The target is a DP-EP family protein from Shewanella.

Target sequence: MDTYTFDVKVIVDSNSVPVFNYYAPGSDKPLTSEERVVTITGPSIIFYKLIETEFSPAGLKFVGAGFKTPFDGVIENVYVSDNGDTLVLEDLCVDTGTSNFQLLLKTTENNLTLMSPDPQVINKKK

Starting minibinder sequence: MKEYLNHVEVEFLLKDISRNDEALFELAYDEVRARGIKVDEDPDKRSAEIKPGGLKIVVFLPKKQ

Structure prediction before any mutation:
Amino acid sequence: MDTYTFDVKVIVDSNSVPVFNYYAPGSDKPLTSEERVVTITGPSIIFYKLIETEFSPAGLKFVGAGFKTPFDGVIENVYVSDNGDTLVLEDLCVDTGTSNFQLLLKTTENNLTLMSPDPQVINKKK
Amino acid sequence: MKEYLNHVEVEFLLKDISRNDEALFELAYDEVRARGIKVDEDPDKRSAEIKPGGLKIVVFLPKKQ
Repeated sequence: MDTYTFDVKVIVDSNSVPVFNYYAPGSDKPLTSEERVVTITGPSIIFYKLIETEFSPAGLKFVGAGFKTPFDGVIENVYVSDNGDTLVLEDLCVDTGTSNFQLLLKTTENNLTLMSPDPQVINKKK
Repeated sequence: MKEYLNHVEVEFLLKDISRNDEALFELAYDEVRARGIKVDEDPDKRSAEIKPGGLKIVVFLPKKQ
């Protein structure tokens, strides 16, 4: 069982536009779009951990993953931790393919769904 | 179906749908439109959450002018 972990920071700039940045655990260097692509060859679990900053919306929590390709056969299960700070995607099936999804979050402030602007990509190869 | 400030959620049981991405979203659009609600049909403004035994479809509403 392989694991992949990304730290996620969501900030709202002076124009109230959410910006999503991704990091390897313990790093403060933002990952490029290519570095965020996950390529798996066997059963895997992918974690996104929400890191709160002073510029993050108050009460920000994951609510799930929004799939563009819900029937791609790559991601079988999606979980959110009890406190909403960790999103978990599981690939336990044997099929190959590509999953495209966006992170879904809510804030306590406006009861609005926030959706990451760029899809995350998981490629499953033999 | 639940309405929020900027989006609508539509839920389907897996037994009630075909396993086809485009057909799923079109079914969701039809449900929303049947209520007289205008949808933003931009593919970037929709998503499907996997739930036990079903799917929850999020469709964003057009921005107000």

Every structure and binding outcome here comes from a prediction, and none has been measured.

In the starting binder, Arg19 rests against the target's Phe71, and Glu49, on the second strand, against its Leu104. Is Arg19Lys + Glu49Gln predicted to strengthen or weaken binding?

It is predicted to strengthen it, and the variant becomes the template for further mutations. Both new residues keep the old partners, while binder Ile17 reaches target Phe71 and binder Phe25 leaves target Pro70. Neutral glutamine may suit a greasy leucine better than charged glutamate does, though either mutation could be responsible.

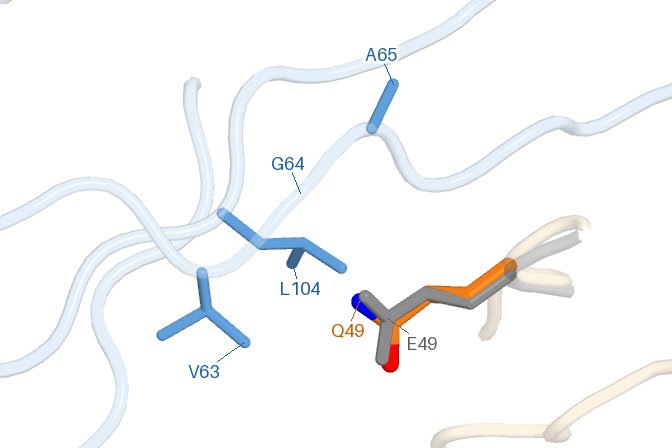
Glu49Gln, with the old side chain gray, the new one orange, and target Val63, Gly64, Ala65 and Leu104 blue. Here and below, any dashes link polar atoms that lie close in one sampled model; a bond that most other predictions lack is treated as absent in the text.

Phe60, on the binder's third strand, lies against target Thr113 and Met115. Is the Phe60Lys variant the better binder?

No, it is predicted to be far worse, with no reliable placement on the target. The likely cause is putting a flexible, charged chain where a ring covered a largely nonpolar patch.

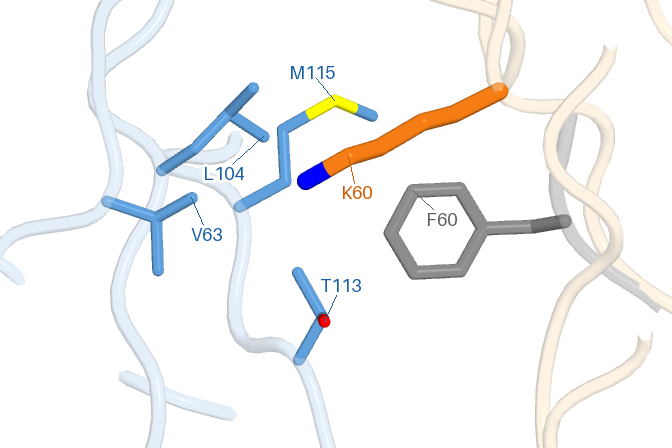
Phe60Lys overlaid on the template's pose, near target Leu104, Thr113 and Met115.

On the binder's second strand, Ser47 touches target Gly66 and Ile50 touches target Phe67. Does Ser47Leu + Ile50Lys make the binder less effective?

Yes, much less, according to the prediction. No convincing complex forms, so there are no contacts to explain the loss or assign it to either mutation.

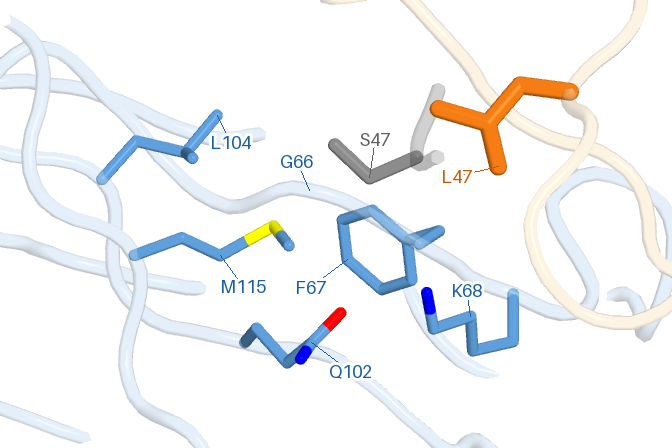
Ser47Leu overlaid on the template's pose, near target Gly66, Phe67 and Gln102.

Binder Ala48 shares a backbone hydrogen bond with target Phe67 and nestles against Pro70. What is the impact of Ser47Leu + Ala48Gly, which also replaces the serine over target Gly66?

The predicted impact is strongly negative, and the binder's position becomes uncertain. Glycine removes a methyl group and may loosen the strand, but its effect cannot be separated from the leucine's.

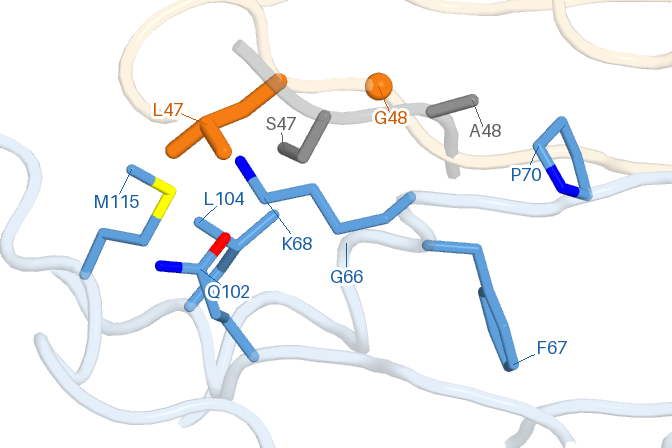
Ser47Leu + Ala48Gly overlaid on the template's pose, near target Gly66, Phe67 and Pro70.

Binder Asn6 and His7 both hydrogen-bond to target Thr113, with Asn6 also touching Leu112. Binder Lys45 grazes target Lys68 and Met115, and Ala48 meets target Phe67 and Pro70. Is Asn6Asp + His7Trp + Lys45Ile + Ala48Gln positive, negative or neutral for affinity?

It is predicted to be negative. Trp7 spreads over target Leu104 and Thr113 through Met115, Ile45 settles on Met115, and Gln48 keeps alanine's contacts, while Asp6 only brushes Thr113. The binder also shifts, losing hydrogen bonds to target Phe71 and Lys68, which may outweigh the added packing.

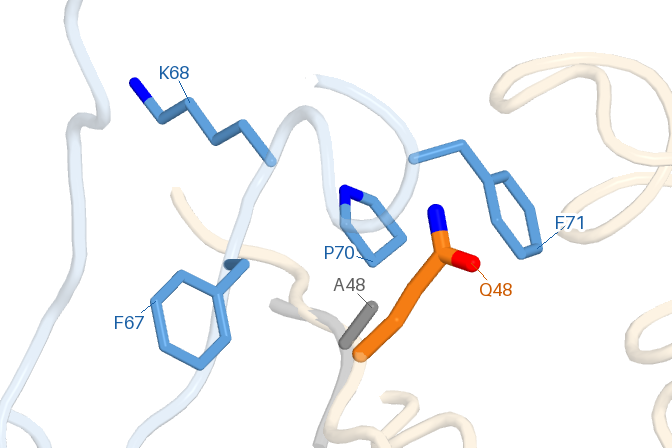
Ala48Gln beside target Phe67, Lys68, Pro70 and Phe71.

Binder Leu5 skims target Asn110 through Leu112. Ser47 and Ile50 sit on the target's Gly66 and Phe67, and Phe60 on its Thr113 and Met115. Should Leu5Asp + Ser47Leu + Ile50Lys + Phe60Tyr strengthen or weaken binding?

It is predicted to strengthen it greatly, and all four mutations enter the template. Leu47 covers target Gly66, Phe67 and Gln102, Lys50 lies along target Phe71, and Tyr60 moves to target Leu104, while Asp5 stays marginal. Binder Leu14, Asp21 and Phe25 gain packing on the target's Pro70–Phe71 loop, although hydrogen bonds to target Lys68 disappear.

Ser47Leu + Ile50Lys fared badly on its own, so its effect depends on Asp5, Tyr60 or both. Perhaps they let the binder settle where the longer side chains fit.

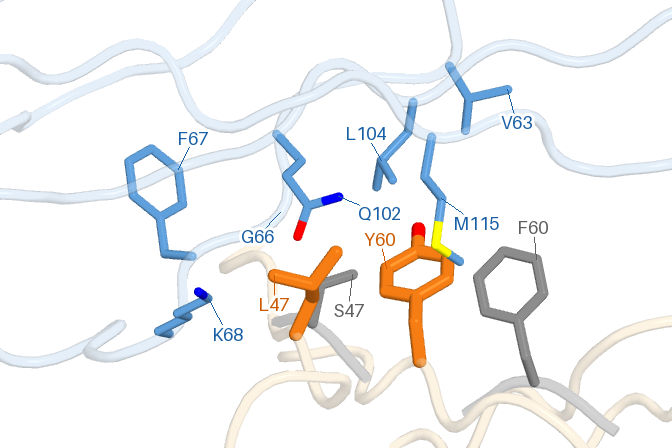
Ser47Leu + Phe60Tyr beside target Gly66, Phe67, Gln102, Leu104 and Met115.

Binder Asn6 now only brushes target Leu112 and Thr113, while Ala48 still holds target Phe67 and Pro70. Does Asn6Phe + Ala48Lys give a better binder?

No, it is predicted to be much worse and cannot be placed with confidence. A long lysine may crowd the paired backbones, though the new phenylalanine could also contribute.

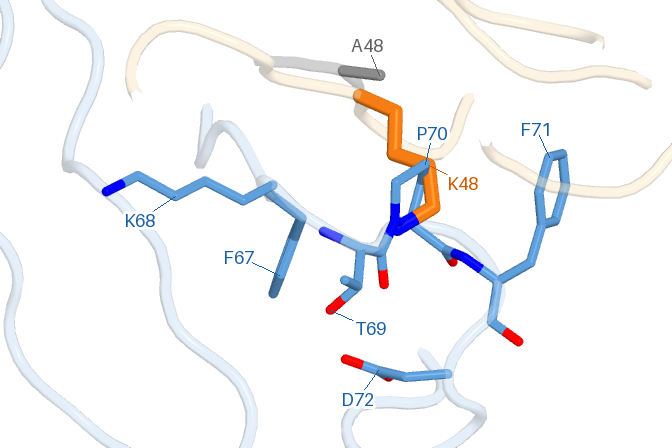
Ala48Lys overlaid on the template's pose, near target Phe67, Pro70 and Phe71.

Binder Asp5 grazes target Leu112, Phe25 meets target Pro70, and Leu47 and Gln49 line the target strand from Gly64 to Phe67, with Gln49 hydrogen-bonding to its backbone. How does Asp5Glu + Phe25Tyr + Leu47Ala + Gln49Glu affect binding?

Predicted binding falls sharply, leaving no dependable complex. Shrinking the leucine and restoring the charge at binder position 49 are both plausible causes, but neither is isolated.

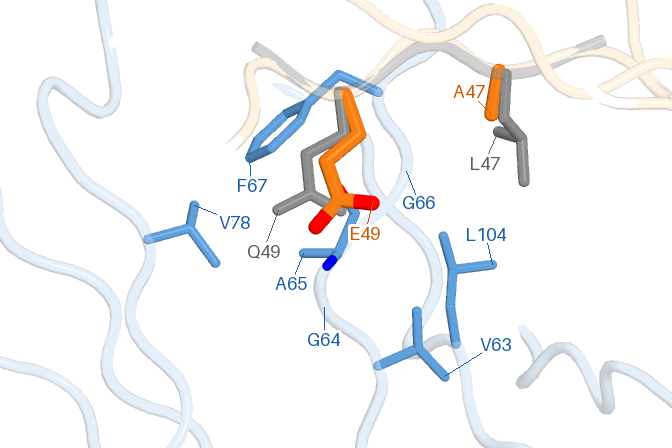
Leu47Ala + Gln49Glu overlaid on the template's pose, near target Gly64, Ala65, Gly66 and Phe67.

His7, on the binder's first strand, touches and hydrogen-bonds to target Thr113, while Leu47 spans target Gly66, Phe67 and Gln102. How does His7Trp + Leu47Ala rate for affinity?

It rates as strongly negative in the prediction, with no clear binding arrangement. Target glycine has no side chain, so alanine may leave a hollow that leucine filled. The bulky tryptophan may add a cost of its own.

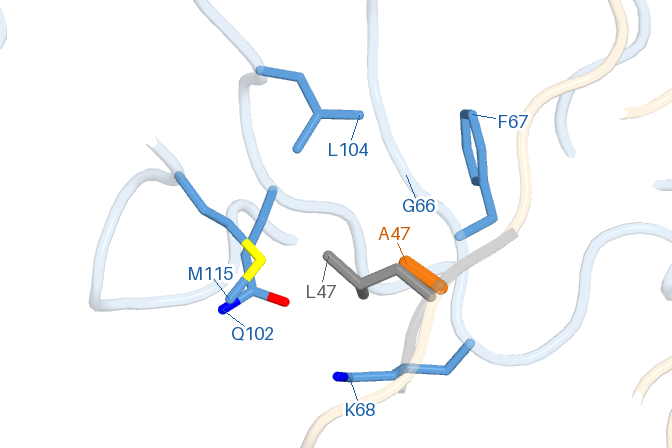
Leu47Ala beside target Gly66, Phe67 and Gln102.

On the binder's first helix, Asp21 touches target Thr69 through Phe71 and hydrogen-bonds to the Phe71 backbone. Binder Leu24 and Lys50 also touch Phe71, and Phe25 meets target Pro70. Is Asp21Glu + Leu24Pro + Phe25Val + Lys50Arg expected to strengthen or weaken binding?

It is expected to weaken it. Glu21 adds a hydrogen bond to the backbone of target Asp72, Arg50 bonds to that of target Pro70, Ile75 and Glu76, and Pro24 keeps its partner. However, Glu21 and Val25 no longer pack against Pro70, and proline may strain the helix. The extra hydrogen bonds apparently do not compensate.

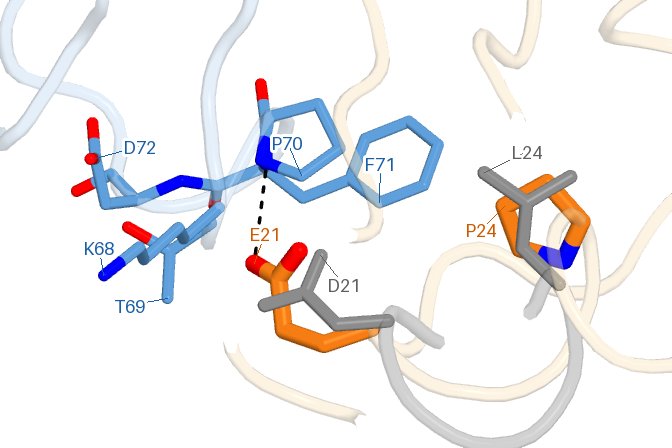
Asp21Glu + Leu24Pro beside target Thr69, Pro70, Phe71 and Asp72.

Binder Asp21 and Phe25 hold that same target loop, Leu47 covers target Gly66, and Asp5 skims target Leu112. Is the Asp5Glu + Asp21Val + Phe25Tyr + Leu47Val variant the better binder?

No, it is predicted to be far worse, and its docking is unresolved. Valine cannot make aspartate's side-chain hydrogen bond or reach as far as leucine, which may explain part of the loss.

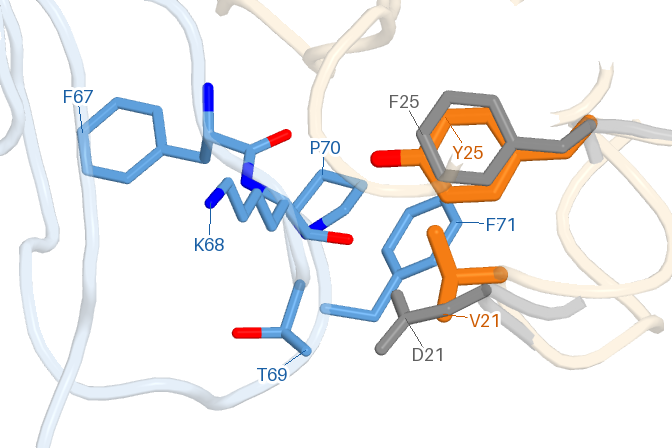
Asp21Val + Phe25Tyr overlaid on the template's pose, near target Thr69, Pro70 and Phe71.

Binder Tyr60 leans on target Leu104. Does Tyr60His alone make the binder less effective?

Yes, predicted binding drops steeply, and no trustworthy complex emerges. Histidine is aromatic, but smaller and more polar. Taken with the Phe60Lys round, this suggests that the position needs a large, mostly hydrophobic ring.

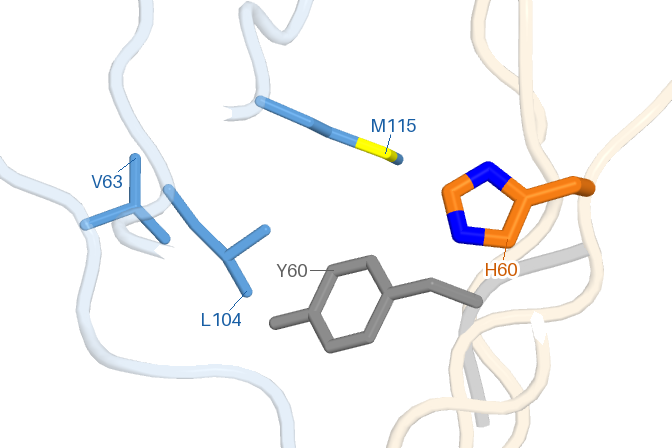
Tyr60His overlaid on the template's pose, near target Val63, Leu104 and Met115.

Leu14, in a binder loop, touches target Phe71, and binder Phe25 touches the neighboring Pro70. What is the impact of Leu14Tyr + Phe25Leu?

The computed impact is negative. Tyr14 stays on Phe71, but Leu25 makes no lasting contact. Binder Lys50 picks up target Pro70 and Ile75, yet this may be a poor substitute for a flat ring against the proline.

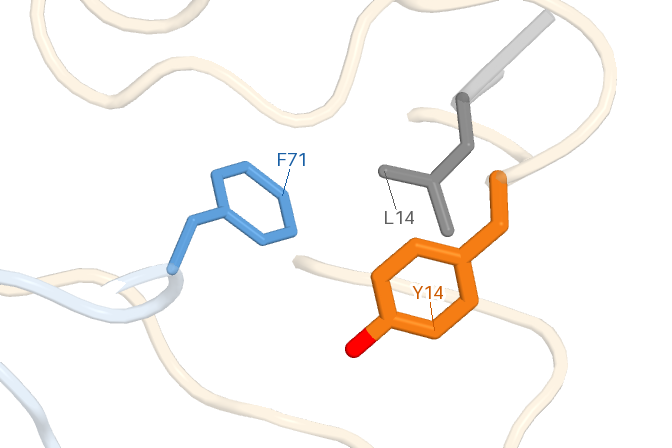
Leu14Tyr beside target Phe71.

Binder Glu9, Ser18 and Asp44 lightly touch target Thr113, Phe71 and Lys68, respectively, while Leu24 presses on Phe71. Is Glu9Ser + Ser18Phe + Leu24Tyr + Asp44Gln positive, negative or neutral for affinity?

It is predicted to be heavily negative, with no settled position for the binder. Two new rings might overcrowd target Phe71, but there are no contacts to confirm that.

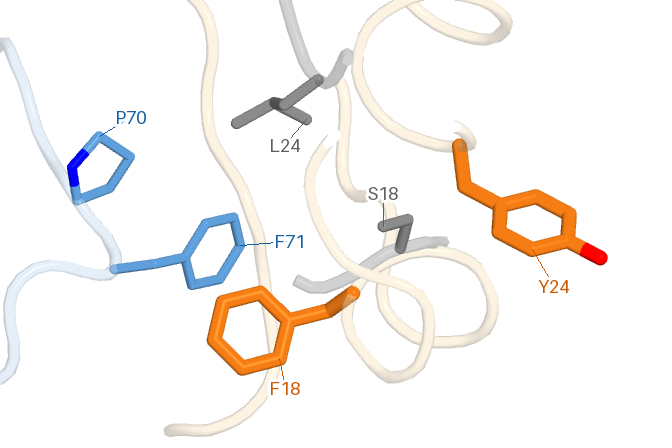
Leu24Tyr + Ser18Phe overlaid on the template's pose, near target Pro70 and Phe71.

Binder Asp21 hydrogen-bonds to target Phe71 and, like binder Phe25, rests on target Pro70. Should Asp21Ser + Phe25Ile strengthen or weaken binding?

It is predicted to weaken it greatly. Ser21 only grazes the loop and Ile25 loses steady contact, although binder Asp44 gains a salt bridge with target Lys68. Both replacements are probably too short to maintain the helix's grip.

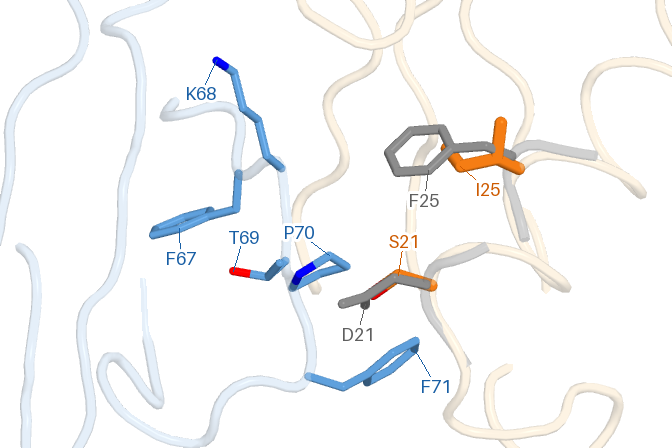
Asp21Ser + Phe25Ile beside target Lys68, Thr69, Pro70 and Phe71.

Binder Asn6 sits loosely by target Leu112 and Thr113, and Leu47 covers target Gly66, Phe67 and Gln102. Does Asn6Thr + Leu47Ala give a better binder?

No, it is predicted to be far worse, without a credible complex. Every round that shrinks Leu47 has ended this way, which points to its bulk, although other mutations always came along.

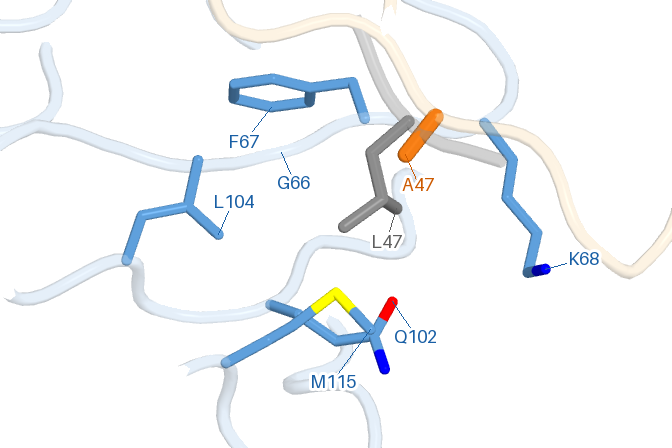
Leu47Ala beside target Gly66, Phe67, Gln102 and Met115.

Tyr4, in the binder's N-terminal loop, rests on target Asn111. Does Tyr4Thr make the binder less effective?

No, it is predicted to be more effective, and the mutation joins the template. Thr4 touches target Lys106, Asn111 and Leu112 and hydrogen-bonds to Thr113, while binder His7 and Leu47 both reach target Met115. The smaller residue probably lets this end of the binder tuck closer to the target strand.

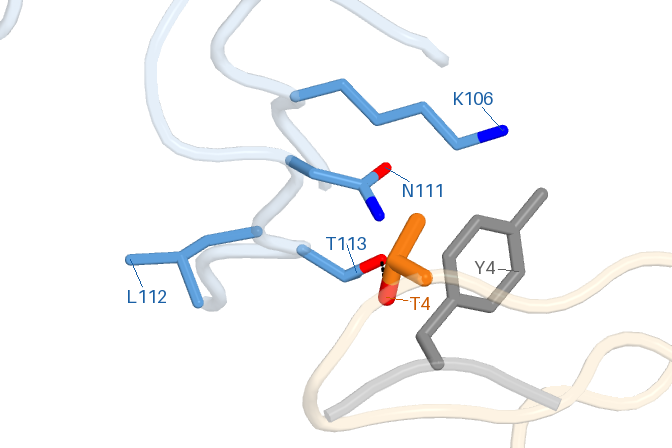
Tyr4Thr beside target Lys106, Asn111, Leu112 and Thr113.

Binder His7 and Tyr60 together cover target Thr113, Met115 and Leu104. Ala48 meets target Phe67 and Pro70, and Gln49 meets target Gly64 and Ala65. How does His7Trp + Ala48Val + Gln49Tyr + Tyr60Arg affect binding?

The predicted effect is severely negative, and the binder cannot be reliably placed. Arginine at binder position 60 may repeat lysine's problem, and the three other enlarged side chains could crowd the interface.

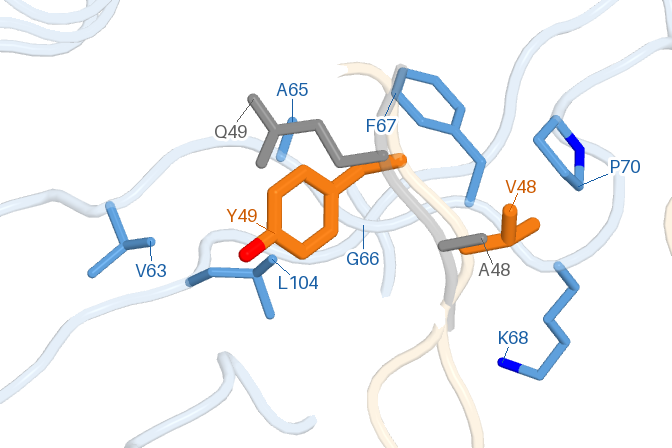
Gln49Tyr + Ala48Val overlaid on the template's pose, near target Ala65, Phe67, Pro70 and Leu104.

The best design overall carries Tyr4Thr + Leu5Asp + Arg19Lys + Ser47Leu + Glu49Gln + Ile50Lys + Phe60Tyr. It is predicted to bind far better than the starting design, with a confidently modelled interface.

Final sequence: MKETDNHVEVEFLLKDISKNDEALFELAYDEVRARGIKVDEDPDKRLAQKKPGGLKIVVYLPKKQ

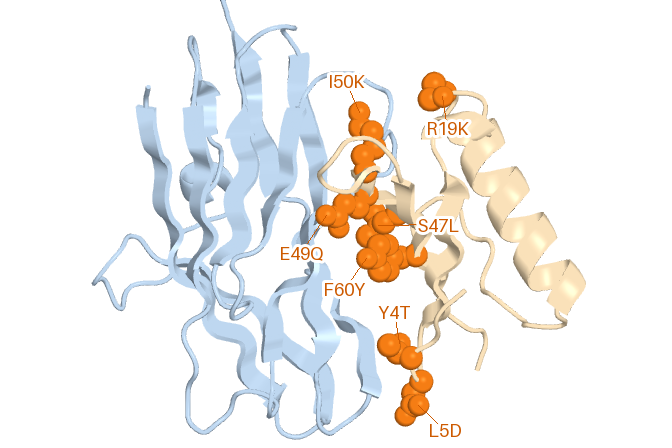
The final complex, with the target pale blue, the binder pale orange, and side chains that differ from the start as orange spheres.

The predictions favor a binder strand laid along target Gly64 through Phe67, with a bulky leucine at binder position 47, a small alanine at 48 and a neutral glutamine at 49. They also favor surrounding the target's Pro70–Phe71 loop. There, binder Asp21 supplies a hydrogen bond, Phe25 sets a ring against the proline, and Leu14, Lys19, Leu24 and Lys50 offer hydrocarbon surface to the target's phenylalanine. These preferences come from combined mutations and can depend on context, as Leu47 and Lys50 show.

The most direct evidence concerns binder positions 60 and 4. The predictions favor phenylalanine or tyrosine at 60, by target Leu104 and Met115, and a compact, hydrogen-bonding threonine at 4, by target Thr113. They argue against a positive charge or histidine at 60, shrinking Leu47, replacing Ala48, and giving up the helix's hold on target Pro70 and Phe71 for extra contacts elsewhere.